The target is a peptidase A2 domain-containing protein.

Target sequence: MKRKKNKKACHFTTPYHPYINSRIQTVAVEIVGLEDNSYHLIVPVEINGIQGDMIIDTGASVTVVDRQVFPEDLPEEADVQMTSGSVTGQIHDVHLVKAAKFKIGKRTIKEMPLAAIDLEYVNEMYDKHLNRKIIGLLGCDFCVRYQVAIDYRKKEFTMYF

Starting minibinder sequence: PPSEKERFRLMLRAWSALASALAPSPEGNFPSADGRLTAEEINEAVRLIKRGDFEAALRILRQ

The two are predicted to dock like this:
């Protein structure tokens, strides 16, 4: 036993190791410069078998996806009826849905809650200007839930499940 | 008239502002995250974004 036994006896603290386990997933992030010195951080995902790119937007309160990644009849739409007779407080074009499978890197999140919006025009602009299929924004709700770390130097996006 | 690149930039701002304004609730709706916007204002902003009227959408979302 090395001097550790003496040091152990005095303070007797287990060395603190950075915890690395199978609950950590790191994926490459692509940093795409826009004119005017703004940037998109982009990660590839697959939602219910449909592949596309999502923009990481920590200013977004919710994760939003293009409604077109779901069948025309949304299978995971919330079943809560708006009971107001005046329809005040109803949002018609933003749907709370659950993605059966949300794959990012090697992890699949099941029954992931998302806001679904028809993004066809937005998608067309991204295709035209960036030649990309952008299917949504990965918002602060996702980033907080999975304790996301973004490393701009390594261009990596790390999630803790 | 705004350039094609300026329209793209406005779209990015309007889209992000919309996503910033939403707050899902246990009742399954999306009120404004900070209560500034009504459901009608959010619906109008979504309609404006869908037809490419990003400046008008931003006026609602950034009030």
């Amino acid at each position: 036993m090395k001097r550790k036994k003496n040091k152990k006896a005095c303070h007797f603290t287990t060395p603190y190791h950075p915890y690395i386990n199978s609950r950590i997933q790191t994926v490459a992030v692509e940093i795409v410069g826009l004119e005017d010195n703004s940037y998109h951080l982009i990660v590839p995902v697959e939602i219910n078998g449909i592949q596309g790119d999502m923009i990481i937007d920590t200013g977004a309160s919710v994760t939003v996806v293009d409604r077109q990644v779901f069948p025309e009849d949304l299978p995971e739409e919330a079943d809560v009826q708006m009971t107001s007779g005046s329809v005040t407080g109803q949002i018609h074009d933003v749907h709370l849905v659950k993605a059966a499978k949300f794959k990012i890197g090697k992890r699949t999140i099941k029954e992931m809650p998302l806001a679904a919006i028809d993004l066809e025009y937005v998608n067309e602009m991204y295709d035209k200007h960036l030649n990309r299929k952008i299917i949504g924004l990965l918002g602060c709700d996702f980033c907080v839930r999975y304790q996301v770390a973004i490393d701009y130097r390594k261009k990596e996006f790390t999630m803790y499940f | 008239p705004p350039s094609e690149k300026e329209r793209f930039r406005l779209m990015l701002r309007a889209w992000s502002a919309l996503a910033s304004a939403l707050a899902p609730s246990p009742e399954g709706n999306f009120p404004s995250a900070d209560g500034r916007l009504t459901a009608e204002e959010i619906n109008e902003a979504v309609r404006l974004i869908k037809r490419g009227d990003f400046e008008a959408a931003l006026r609602i979302l950034r009030q």

All structures and outcomes here are a model's predictions, plausible but untested by experiment.

## Trial 1: Position 4

Real talk, is E to Y at binder position 4 bad news for binding? No, the prediction is neutral, and the starting design remains the running best. Tyrosine gives up this first-helix site's salt bridge to target K128 but still rests against H129, suggesting that the charge pair is dispensable.

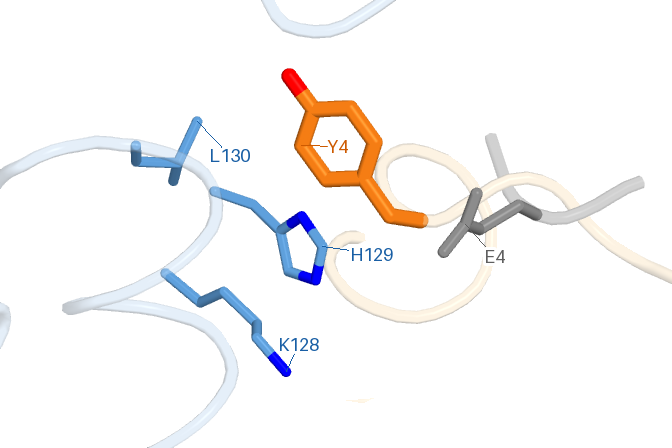
E to Y at position 4, with the old side chain gray, the new one orange, and target K128, H129 and L130 blue. Here and below, any dashes link polar atoms that lie close in one sampled model; the text goes by what most predictions agree on, which may be fewer bonds.

## Trial 2: Position 15

True or false: W to F at position 15 would cost the binder some binding. False; predicted binding rises, and this becomes the running best. The smaller ring keeps target L119, V122 and L137 as partners and trades V64 for Y126. This greasy patch may accommodate phenylalanine more comfortably than bulky tryptophan.

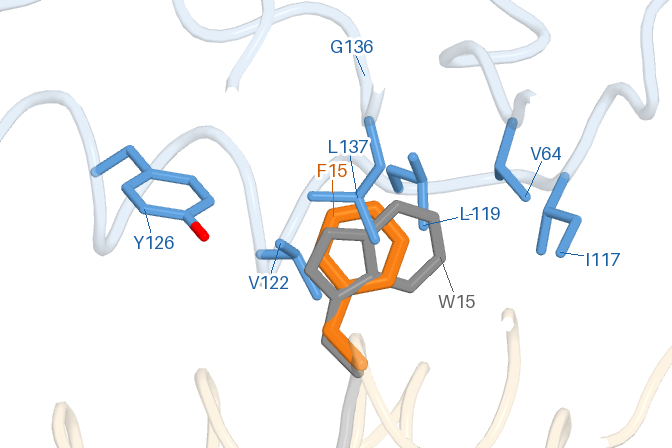
W to F at position 15, among target V64, L119, V122, Y126 and L137.

## Trial 3: Positions 29, 30 and 52

What's the likely effect of N to S at position 29, F to R at 30 and G to L at 52? Likely no real change, so none is kept. In the binder's second strand, position 29 lets go of target Q81, and position 30 of V80, V94, L96 and A115. The new loop leucine settles against target Y121, which might offset those losses.

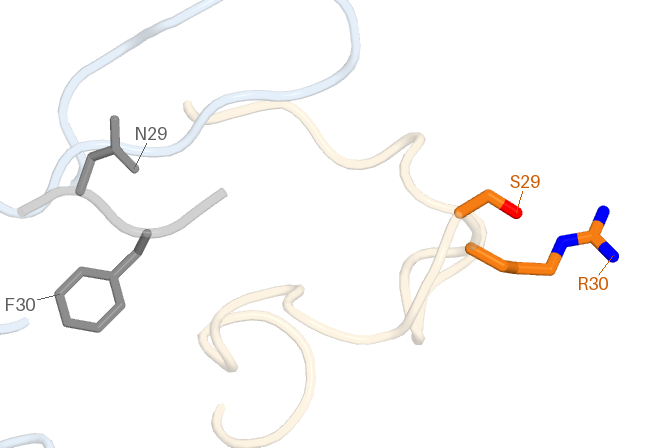
F to R at position 30 and N to S at 29, with the old binder overlaid on the new pose.

## Trial 4: Position 19

Better, worse or tie for A to H at position 19? Worse, by prediction, so alanine stays. Histidine hydrogen-bonds to target D57 and the V62 backbone, and reaches V64 and L137. But binder positions 19 and 20 lose their hydrogen bonds to target S61, and binder S16 loses its own to target D57. The ring seems to disrupt more than it adds.

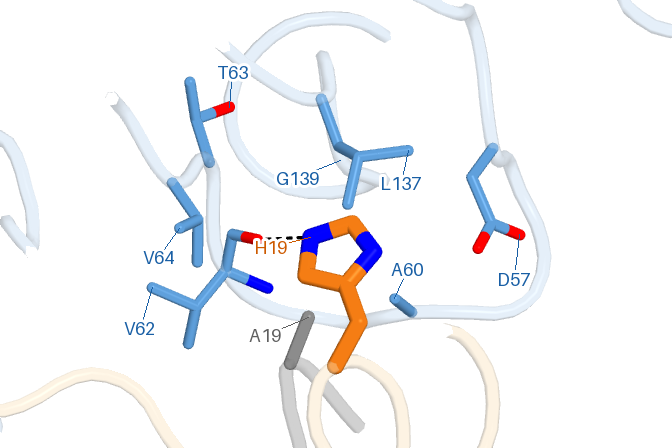
A to H at position 19, near target D57, A60, V62, V64 and L137.

## Trial 5: Position 19 again

Does A to F at position 19 strengthen binding? No, modelled binding weakens, and alanine stays. Phenylalanine preserves the backbone bond to target S61 and swaps A60 for V64 and I117, but binder F15 parts from target Y126, and binder L22 from target V62. With two different rings faring worse, space here is probably limited.

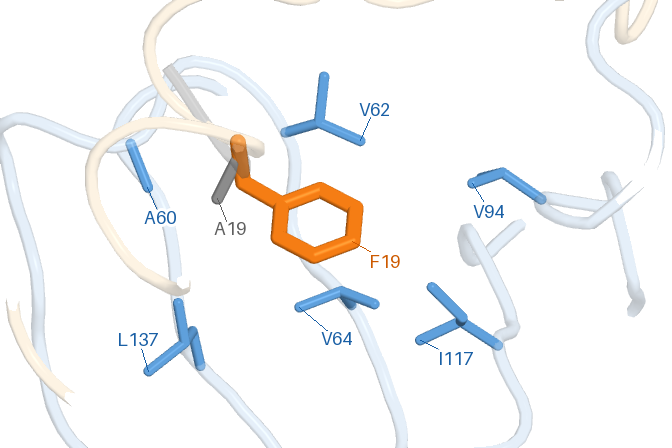
A to F at position 19, near target A60, V62, V64 and I117.

## Trial 6: Positions 30 and 43

Is F to D at position 30, with N to D at 43, bad news? No, predicted binding holds steady, and the running best stands. Binder D30 abandons the phenylalanine's hydrophobic contacts, and the pose shifts. On the second helix, D43 trades a backbone hydrogen bond with target Q90 for one with D93 and adds a bond to the H92 side chain, though it sits near D93's like charge.

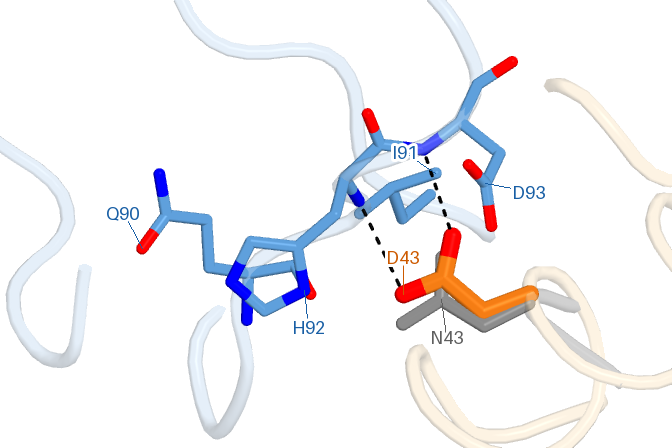
N to D at position 43, beside target Q90, I91, H92 and D93.

## Trial 7: Position 11

True or false: M to R at position 11 would cost some binding. True, the model predicts a loss, so methionine stays. It nestles against V122, M125 and Y126 on a target helix, whereas arginine retains only M125. Binder R7 and F54 also lose contacts with that helix. A charged group probably suits this hydrophobic face poorly.

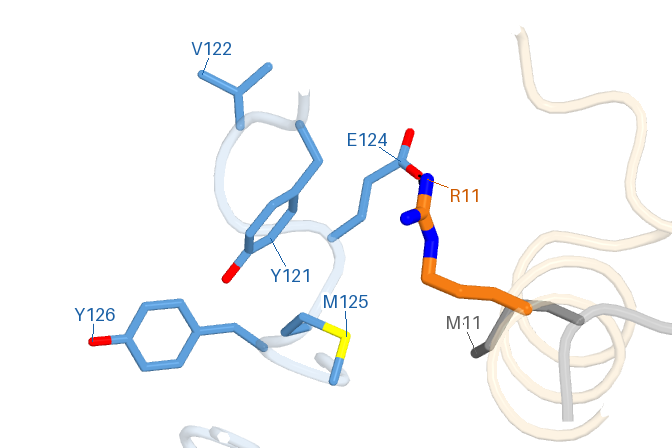
M to R at position 11, facing target V122, M125 and Y126.

## Trial 8: Position 9

What should we expect from R to K at position 9? Likely no real change in binding, and arginine stays. Both side chains form salt bridges with E35 and D36 in an acidic target loop, so either positive charge appears to serve.

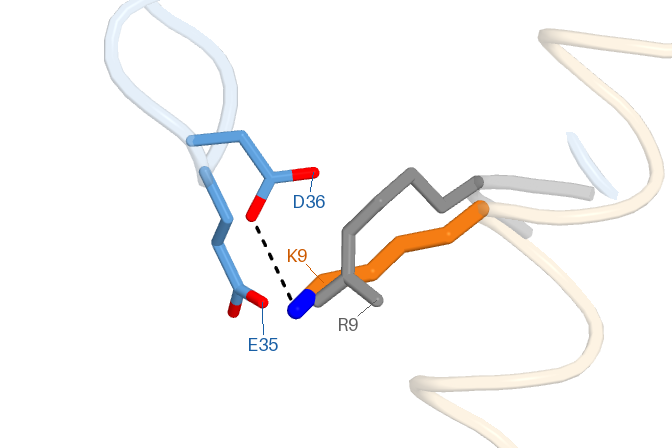
R to K at position 9, beside target E35 and D36.

## Trial 9: Position 16

How would you tag S to H at position 16: better, worse or tie? Better, in the model, making this the new running best. Histidine keeps serine's hydrogen bond to target D57 and also leans on G59, perhaps filling space that serine leaves open. Farther away, the binder's second helix gains contacts with target Q90, I91 and D93, although K50 loses a salt bridge to that aspartate.

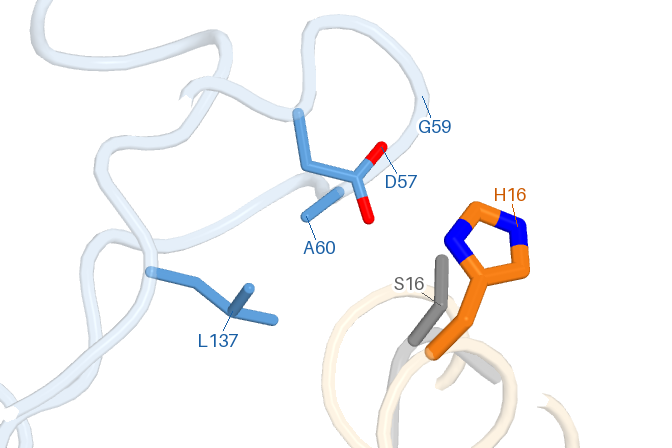
S to H at position 16, near target D57, G59 and A60.

## Trial 10: Positions 9, 18 and 46

Do R to H at position 9, L to M at 18 and V to K at 46 strengthen binding? No, predicted binding gets weaker, and all are dropped. Binder H9 loses the salt bridge to target D36, the methionine still meets target I117, and the lysine hydrogen-bonds to the target backbone at H92 and D93. Binder A19 and S20 also lose their bonds to target S61. Either loss could matter, but no single mutation can be blamed.

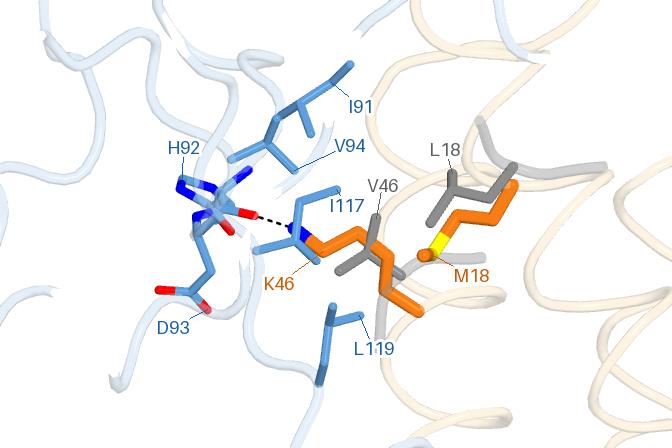
V to K at position 46 and L to M at 18, near target H92, D93, V94 and I117.

## Trial 11: Position 49

Honestly, is I to E at position 49 bad news? Yes, computed binding suffers, so isoleucine stays. It only grazes target Y121 and V122, and glutamate grazes just Y121, so direct contacts explain little. The charge may unsettle nearby hydrophobic packing, since binder M11 and F15 both lose target Y126.

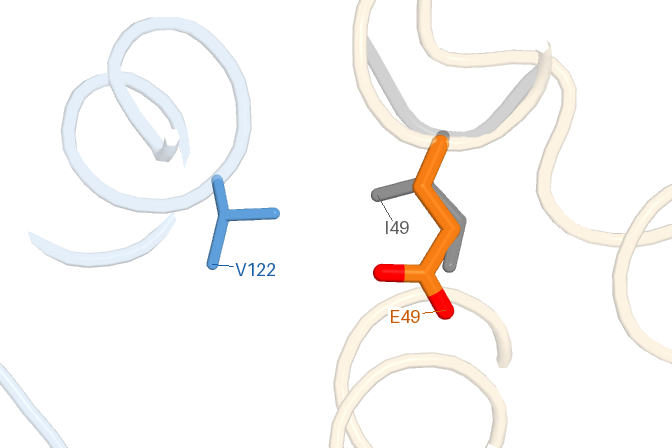
I to E at position 49, near target V122.

## Trial 12: Position 10

True or false: L to M at position 10 would cost some binding. False; predicted binding is retained, and the running best is unchanged. Neither side chain makes lasting contact with the target, which may be why this mild swap is tolerated.

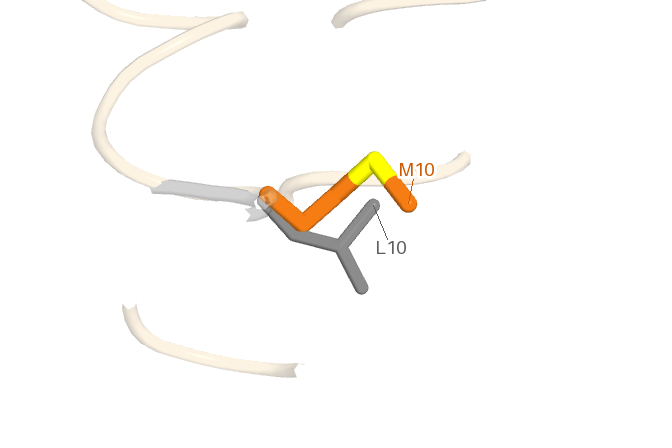
L to M at binder position 10.

## Trial 13: Positions 4 and 42

What's the likely effect of E to Q at position 4 plus I to L at 42? Likely little change, and neither is carried forward. Glutamine replaces the salt bridge to target K128 with a hydrogen bond, while leucine takes over isoleucine's contact with target I91. Both seem adequate stand-ins.

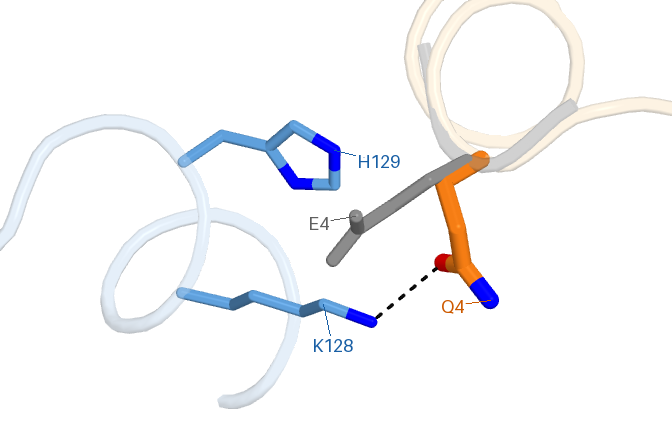
E to Q at position 4, beside target K128 and H129.

## Trial 14: Positions 22, 49 and 54

Better, worse or tie for L to K at position 22, I to M at 49 and F to L at 54? Worse, the model says, so all are discarded. In the binder's first strand, K22 loses the leucine's hold on target V62 and V94. In its third helix, L54 keeps target Y121 but loses M125, while binder M49 stays at the fringe. Thinner hydrophobic packing is a plausible cause, though the effects can't be separated.

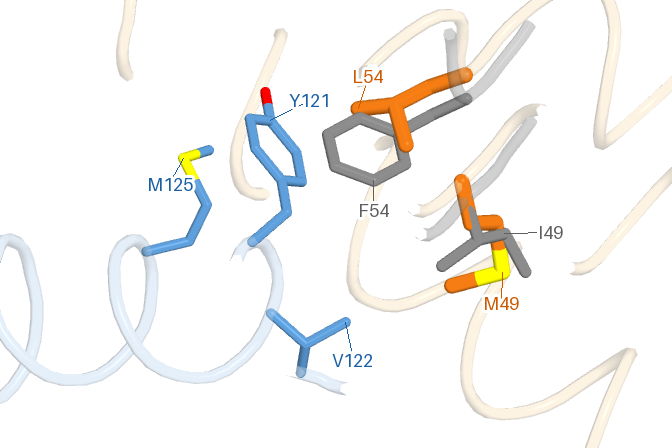
F to L at position 54 and I to M at 49, near target Y121, V122 and M125.

## Trial 15: Positions 23, 25 and 50

Do A to Y at position 23, S to I at 25 and K to F at 50 strengthen binding? No, predicted binding is far weaker, and none is kept. Beforehand, the two small strand residues just brush target V62 and L96, and the lysine pairs with target D118. Added bulk or the missing charge could be responsible, but the model can't place this variant reliably, so its contacts are unknown.

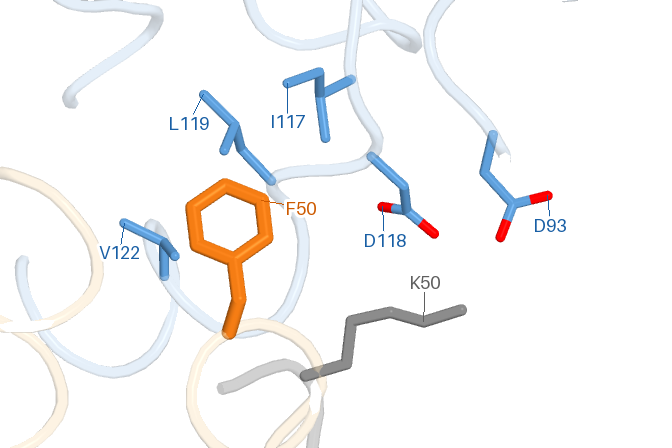
K to F at position 50, with target D93, I117, D118 and L119.

## Trial 16: Positions 15 and 50

Real talk, is F to L at position 15, with K to E at 50, bad news? No, good news: predicted binding rises, and both join the running best. Leucine keeps target L137 but releases L119, V122 and Y126. Glutamate replaces the salt bridge to target D118 with a hydrogen bond to its backbone.

Binder A19 also gains a backbone bond to target V62, while binder S20 loses its bond to target S61. A smaller residue at 15 may let the first helix settle differently, but credit belongs to the pair.

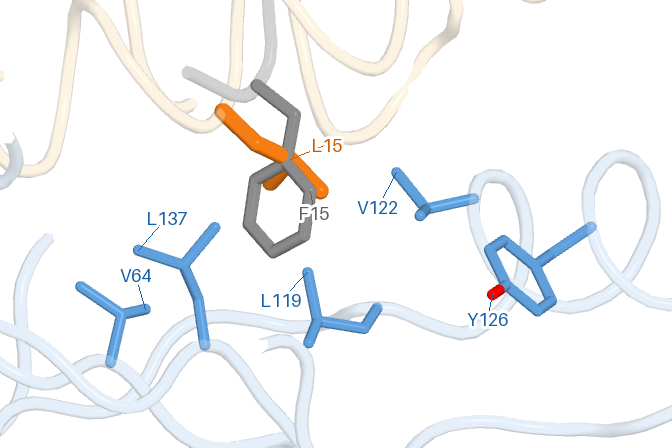
F to L at position 15, among target L119, V122, Y126 and L137.

## Trial 17: Position 17

What is A to L at position 17 likely to do? Likely very little, so alanine stays. Neither residue engages the target consistently from this spot on the first helix, so the extra hydrophobic surface apparently goes unused.

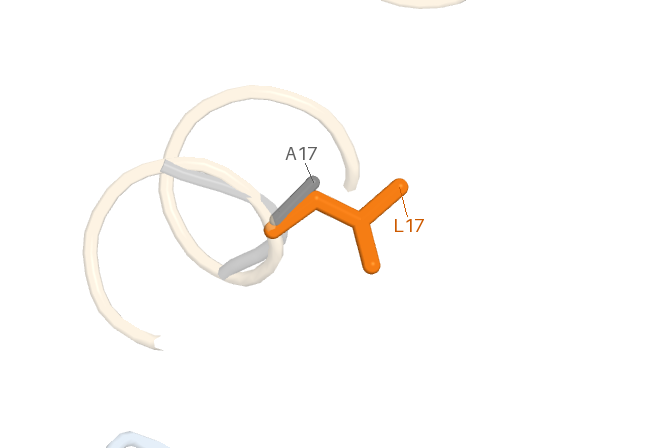
A to L at binder position 17.

## Trial 18: Position 46

Would you tag V to T at position 46 as better, worse or a tie? A predicted tie, and valine stays. Threonine has a similar branched shape, keeps target D93 and I117, and adds V94. This site seems to tolerate a hydroxyl without rewarding it.

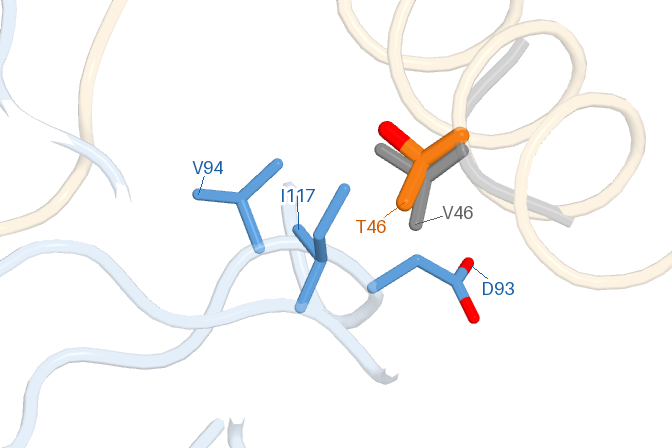
V to T at position 46, beside target D93, V94 and I117.

## Trial 19: Positions 29, 31 and 43

Do N to G at position 29, P to Q at 31 and N to D at 43 strengthen binding? Yes, modelled binding strengthens, and all are kept. Binder G29 and Q31 only skim target L96 and I91. The aspartate adds packing against target H92 and keeps the backbone bonds to H92 and D93, but loses the one to Q90 and lies near D93's negative charge. These contacts don't clearly explain the gain, and the same aspartate is part of a tie in trial 6.

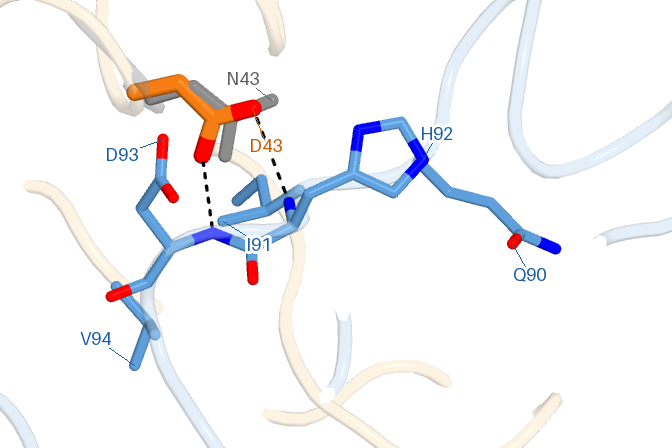
N to D at position 43, beside target Q90, I91, H92, D93 and V94.

## What this target wants

The overall best design comes from trial 19 and is predicted to bind far better than the start. It carries W to L at position 15, S to H at 16, N to G at 29, P to Q at 31, N to D at 43 and K to E at 50.

Final sequence: PPSEKERFRLMLRALHALASALAPSPEGGFQSADGRLTAEEIDEAVRLIERGDFEAALRILRQ

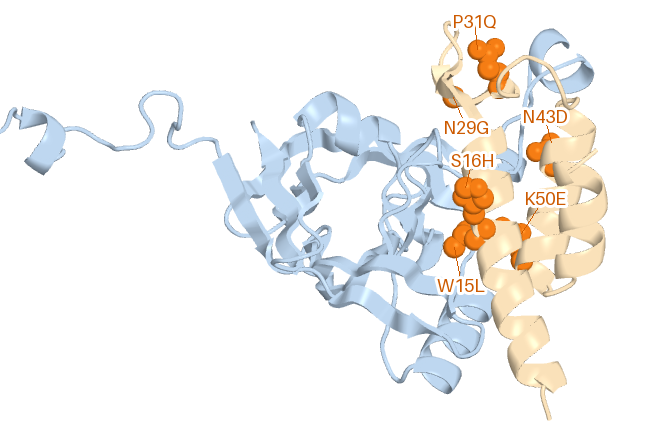
The final complex, with the target pale blue, the binder pale orange and side chains that differ from the start as orange spheres.

The predictions favor hydrophobic cover for the target helix around V122, M125 and Y126, supplied by binder F8, M11 and F54, and for target V62 and V94, supplied by binder L22. Binder F30 contacts those valines too, yet variants lacking it tie. Along the first helix, the favored pattern is a hydrophobic residue smaller than tryptophan at 15, histidine at 16 facing target D57, and a small residue at 19, whose backbone bonds to target S61 and V62.

Polar contacts complete the modelled interface: a positive charge at binder position 9 meets target D36, while binder D43 and E50 hydrogen-bond to the backbone of target loops. Binder positions 4, 10 and 17 tolerate the substitutions tried, and 46 accepts valine or threonine. The predictions argue against rings at 19, arginine at 11 and glutamate at 49. More tentatively, since these come in combinations, they also disfavor lysine at 22 or 46 and bulky hydrophobic residues together at 23, 25 and 50.